# Replacing residues in a minibinder against a Sel1 repeat-containing protein

The target was a Sel1 repeat-containing protein: MNRTGRILALGCLLLLQPLLAHAQAGGNSLLIPAMGRCTLNTQPQDVTQALAACQKAADEGDAQAQYELGEFYYDGKNAPRDLNQALSYFEKASLQGHAQAQFKLGTMFFHGEGVQANNIQAYIVLKMAAVNGAEDALDTADEVSETMSREDLETATQVLGQIFRKYLMELQSADGRTPFSPLP

The starting minibinder was: MESYEELREEFKREIRENGGDSGDFSSEDLEEIFEEILELLEENGFSPSSARYLVELALSFLQ

Nothing was measured in a lab, and every structure and effect on binding here is a model's prediction.

## Y53F

The starting design served as the first template. Its Y53, in helix 3, lay against the target's E91, L95, L105 and F109 and hydrogen-bonded to S94. After Y53F, the binder was predicted to bind much as before, and the template stayed.

Phenylalanine kept those packing partners but lost the hydrogen bond, while the binder's F46 lost contact with target Q121. The tyrosine hydroxyl probably contributed little.

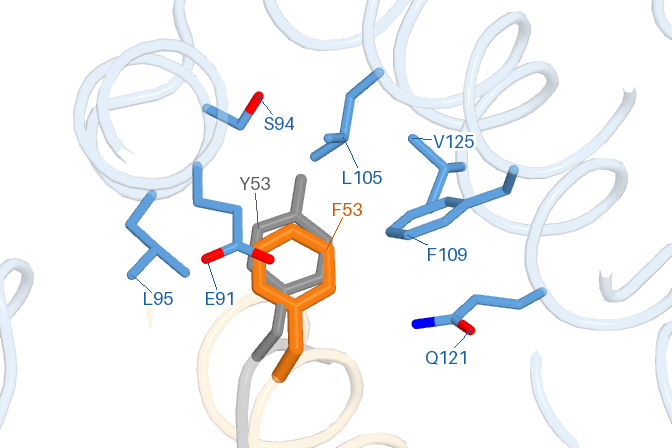
Y53F, with the old side chain in gray, the new one in orange and target residues including S94, L95, L105 and F109 in blue. These views use one predicted model apiece and draw its polar contacts as dashes; only those that persist from model to model count as bonds in the text.

## L40F

In helix 2 of the binder, L40 rested on the target's Q158 and V159. The L40F mutant was computed to be a far weaker binder than the template and was dropped.

The model could not place it reliably, so there were no new contacts to read. A rigid ring may be too bulky against this target helix.

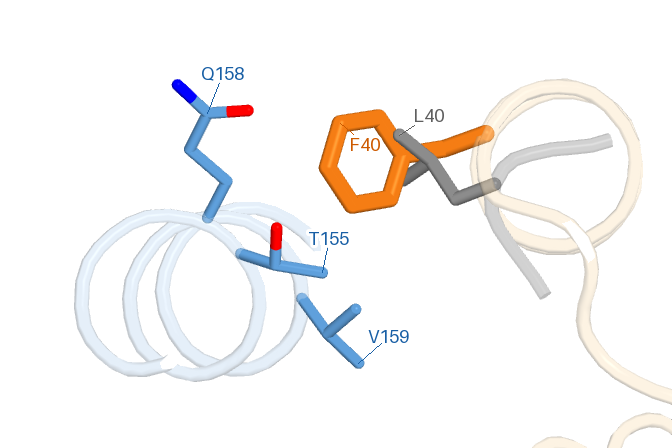
L40F beside the target's T155, Q158 and V159.

## Y53I

This replacement put isoleucine where the binder's tyrosine met target E91, S94, L95, L105 and F109. In the prediction, Y53I appeared to impair binding severely, and it was not kept.

No dependable bound arrangement emerged. Since phenylalanine had been tolerated, this largely nonpolar patch probably needs a broad ring, which a shorter, branched side chain cannot imitate.

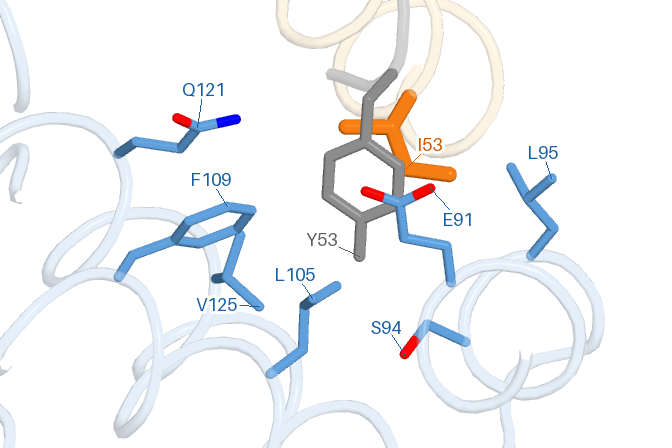
Y53I among target residues including E91, L95, L105 and F109.

## L57G

The binder's L57, in helix 3, sat against the target's L95 and M128. After L57G, the binder was expected to bind far more loosely, so leucine stayed.

The mutant's position on the target was uncertain. Glycine removes the hydrophobic side chain and tends to destabilize helices, and either effect could have mattered.

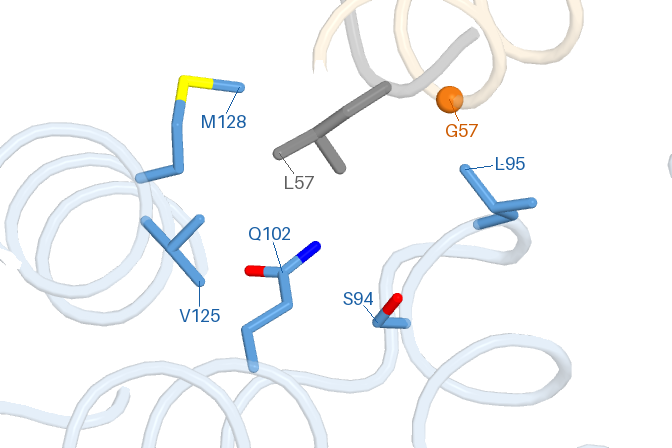
L57G laid onto the earlier design's pose, near target L95, Q102 and M128.

## S50Q and L57F

Two replacements came together in the binder's helix 3, where S50 only grazed target Q121 and L57 contacted target L95 and M128. This mutant was modelled as a much weaker binder than the template, and neither change was kept.

Q50 formed a backbone-involving hydrogen bond with target Q121, while F57 touched target Q102 and M128 but no longer L95. The ring may have fitted the leucine's space poorly, though neither replacement was tried alone.

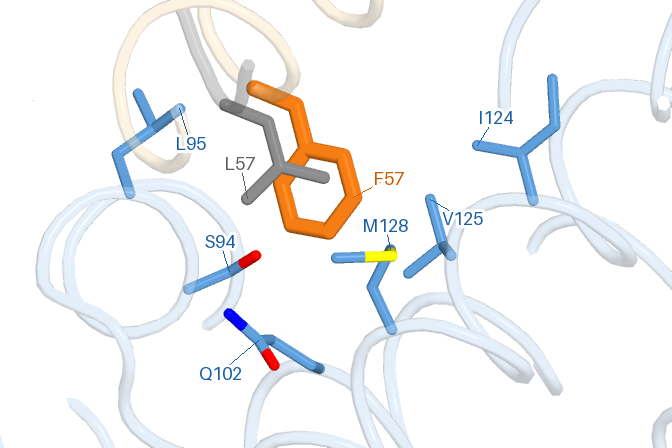
L57F with target residues including L95, Q102 and M128.

## F61A

Near the end of helix 3, the binder's F61 nestled among the target's M128, V131, I163, F164 and Y167. F61A appeared to impair predicted binding and was set aside.

Alanine only brushed target I163, although the binder's Y53 gained a contact with target V125. A lone methyl group probably covered too little of this hydrophobic patch.

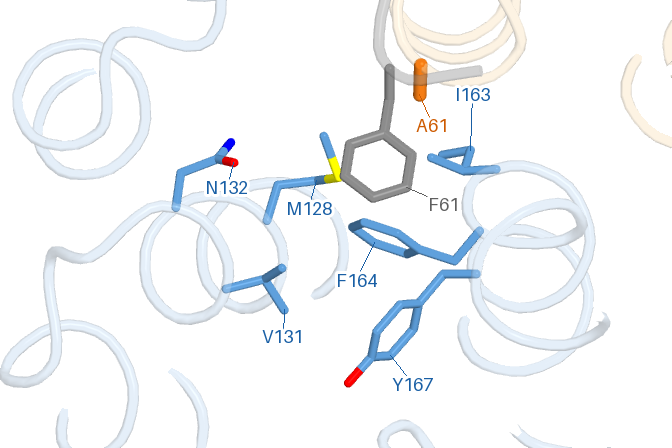
F61A facing target residues including M128, V131, I163, F164 and Y167.

## L40A

Here the binder's L40, which leaned on target Q158 and V159, became alanine. After L40A, the binder was predicted to hold on far more loosely, leaving the template unchanged.

The model found no convincing way to seat it. With both a larger and a smaller residue faring badly, this site seems to suit a medium-sized aliphatic side chain.

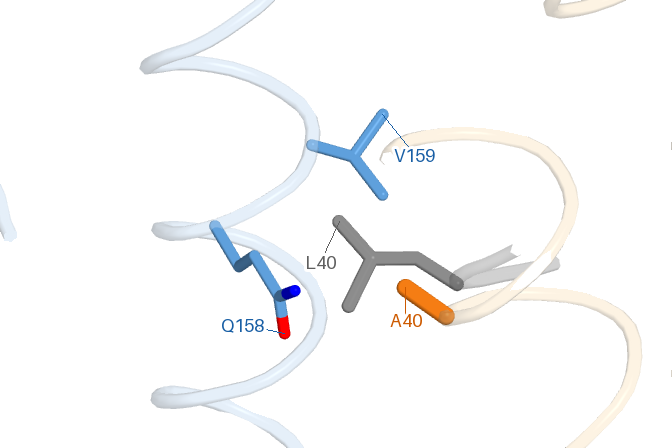
L40A opposite the target's Q158 and V159.

## D24F

D24, in a binder loop, lay against the target's K166. The D24F mutant was predicted to be a stronger binder than the template, and it became the new template.

F24 kept the contact with target K166 and also reached E170. A ring can rest on the hydrocarbon stems of these charged side chains, but the gain may instead have come from removing a negative charge near E170.

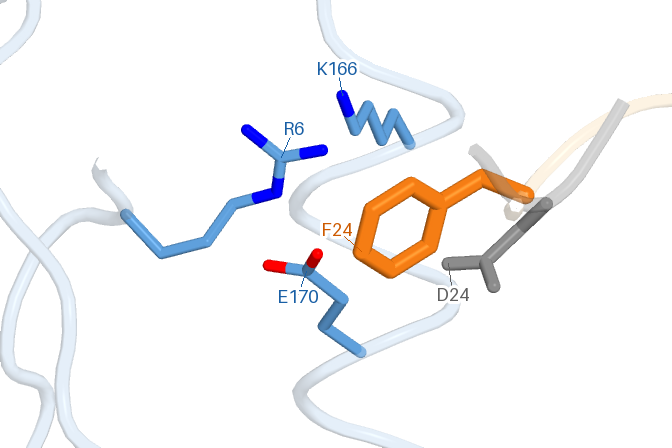
D24F near the target's R6, K166 and E170.

## L57H

With F24 in place, histidine replaced the binder's L57, the partner of target L95 and M128. In the model, L57H appeared to impair binding greatly, and it was discarded.

No trustworthy complex came out. A polar ring is probably a poor match for these greasy neighbors, and the results at position 57 together suggested a need for leucine's shape and hydrophobicity.

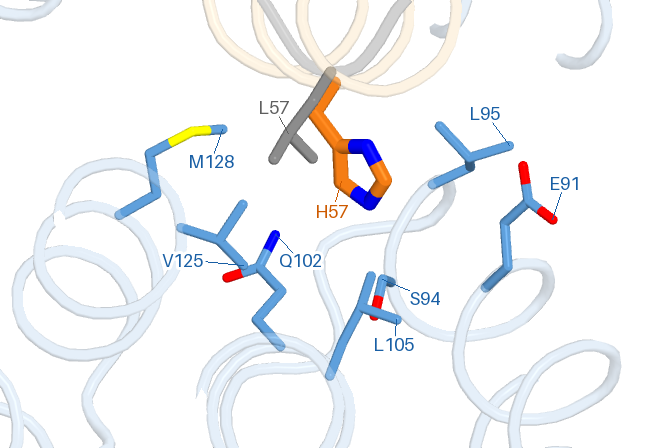
L57H with target residues including L95, Q102, V125 and M128.

## F46I and L62E

The binder's loop residue F46 pressed on target N118, I120 and Q121, while its L62, in helix 3, skimmed target Q162, I163 and K166. After F46I and L62E, the binder was expected to bind much more loosely, and both were dropped.

Its placement was too uncertain to interpret. Losing the ring, putting a charge near target I163, or both could have been responsible.

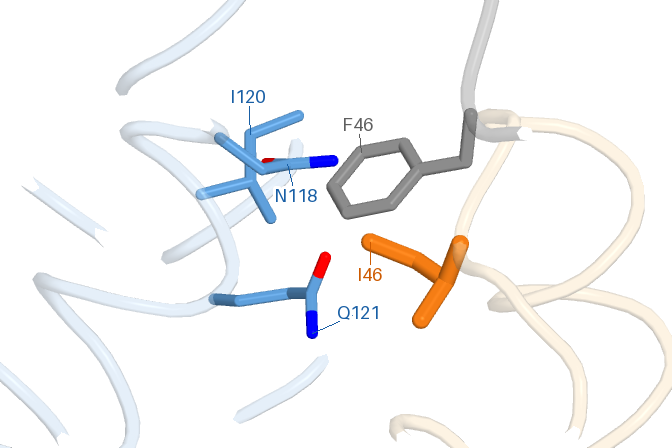
F46I beside the target's N118, I120 and Q121.

## N44P

In helix 2, the binder's N44 touched the target's T155 and hydrogen-bonded to it. The N44P mutant was computed to be a far weaker binder than the template, so asparagine remained.

The model settled on no reliable binding mode. Proline lacks both the side-chain amide and a backbone NH, so it may have removed the bond and distorted the helix.

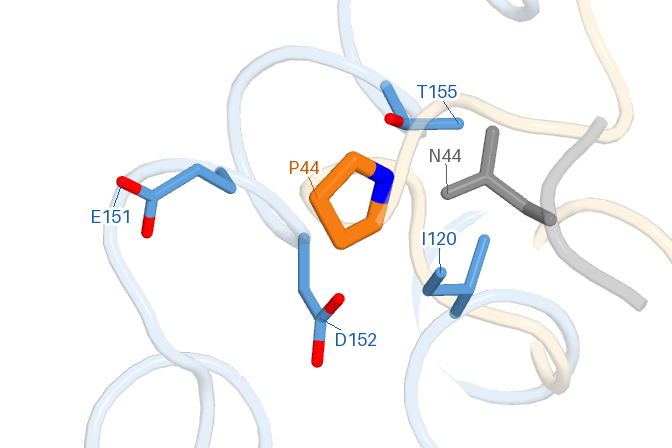
N44P laid onto the earlier design's pose, near target I120, E151, D152 and T155.

## E36T and S60N

In the template, E36 of helix 2 touched and hydrogen-bonded to target Q162, and S60 of helix 3 made only glancing contact with target R3 and L95. Together, E36T and S60N appeared to improve predicted binding, and both joined F24 in the template.

T36 still touched target Q162, without the hydrogen bond. N60 hydrogen-bonded to the backbone of target L95, as serine had in the starting design. The binder's I37 gained contact with target V159, while its E56 lost contact with target L95. Asparagine's longer reach may have helped, but the credit belongs to the pair.

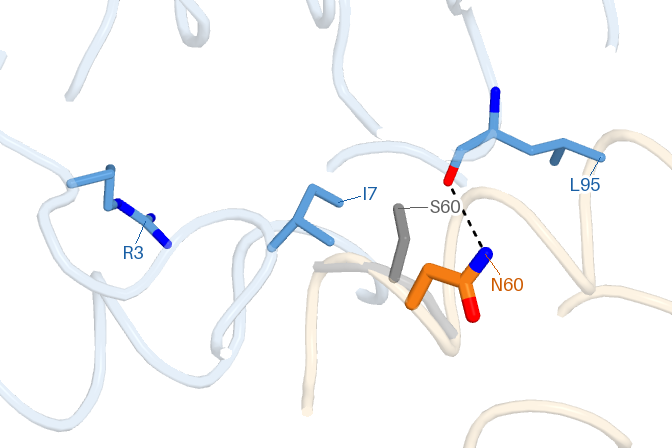
S60N with the target's R3, I7 and L95.

## L59F and F61T

In the binder's helix 3, L59 had no consistent contact with the target, whereas F61 lay against target M128, V131, I163 and F164. After L59F and F61T, the binder was predicted to bind about as before, and the template was retained.

F59 likewise found no steady partner, and T61 kept only target I163 and F164. The binder's E56 regained target L95, and its I37 lost target V159. Threonine may preserve enough packing where alanine did not, although compensation by L59F cannot be excluded.

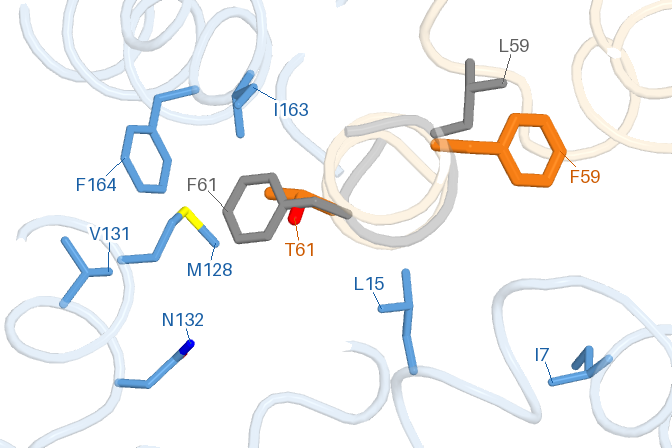
F61T and L59F with target residues including M128, V131, I163 and F164.

## F24Q

The template's loop residue F24 now spanned the target's K166, M169 and E170. The F24Q mutant was essentially no different from the template in computed binding, so F24 stayed.

Glutamine touched the same residues only lightly. The earlier gain at this position therefore probably owed more to losing aspartate than to adding a ring.

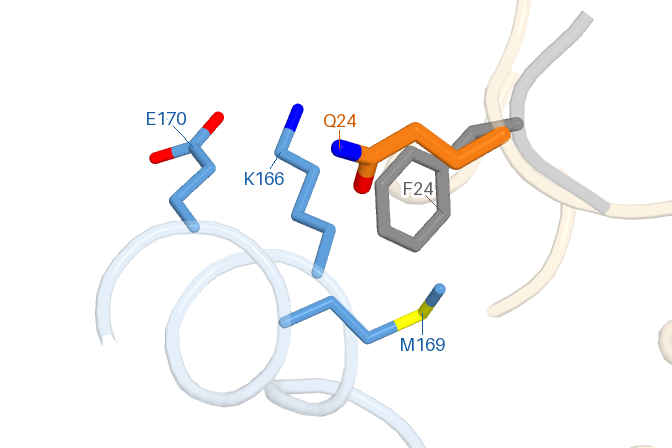
F24Q beside the target's K166, M169 and E170.

## L62A

The binder's L62, in helix 3, made faint contact with target L8, Q162, I163 and K166. In the prediction, L62A appeared to impair binding, and it was not adopted.

Alanine grazed only target K166, and the binder's F46 lost contact with target Q121. Such small changes do not readily explain the result, though leucine might help support the binder's own fold.

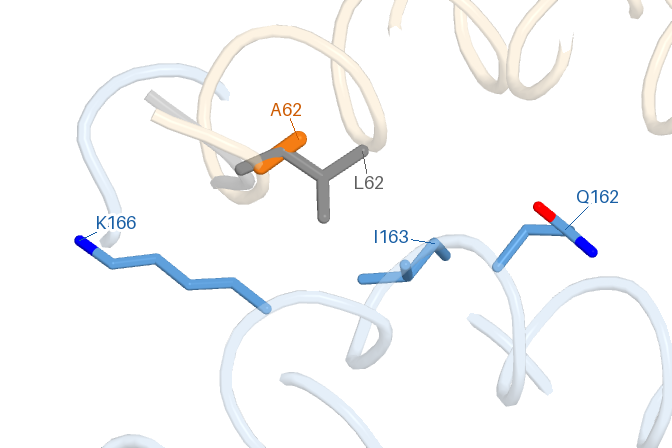
L62A near the target's Q162, I163 and K166.

## D24F, E36T and S60N together

The best design carried these three replacements. Its interface was modelled with confidence, and it was predicted to bind far better than the starting design.

Its sequence was: MESYEELREEFKREIRENGGDSGFFSSEDLEEIFETILELLEENGFSPSSARYLVELALNFLQ

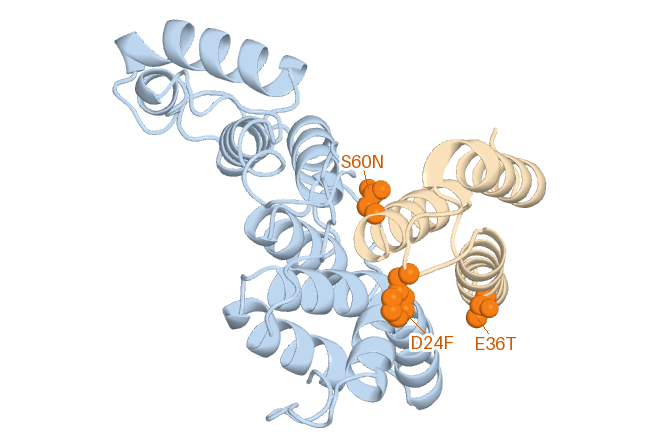
The whole final complex, with the target in pale blue, the binder in pale orange and the side chains changed by D24F, E36T and S60N as orange spheres.

## What this target wants from a binder

The predictions favored a closely fitted hydrophobic core on the binder: an aromatic ring at 53 against target L95, L105 and F109, leucine at 57 against target L95 and M128, and leucine at 40 against target Q158 and V159. Binder position 61 seemed to need enough side chain to pack against target I163 and F164. Phenylalanine served, as did threonine alongside L59F.

Around that core, they favored keeping the binder's N44, which hydrogen-bonded to target T155, along with its L62 and, less certainly, F46. They also preferred T36 and N60 as a pair, and an uncharged phenylalanine or glutamine over aspartate at 24.

The choices to avoid, by these predictions, were alanine at 40, 61 or 62, phenylalanine at 40, isoleucine at 53, glycine or histidine at 57 and proline at 44, as well as S50Q with L57F and F46I with L62E.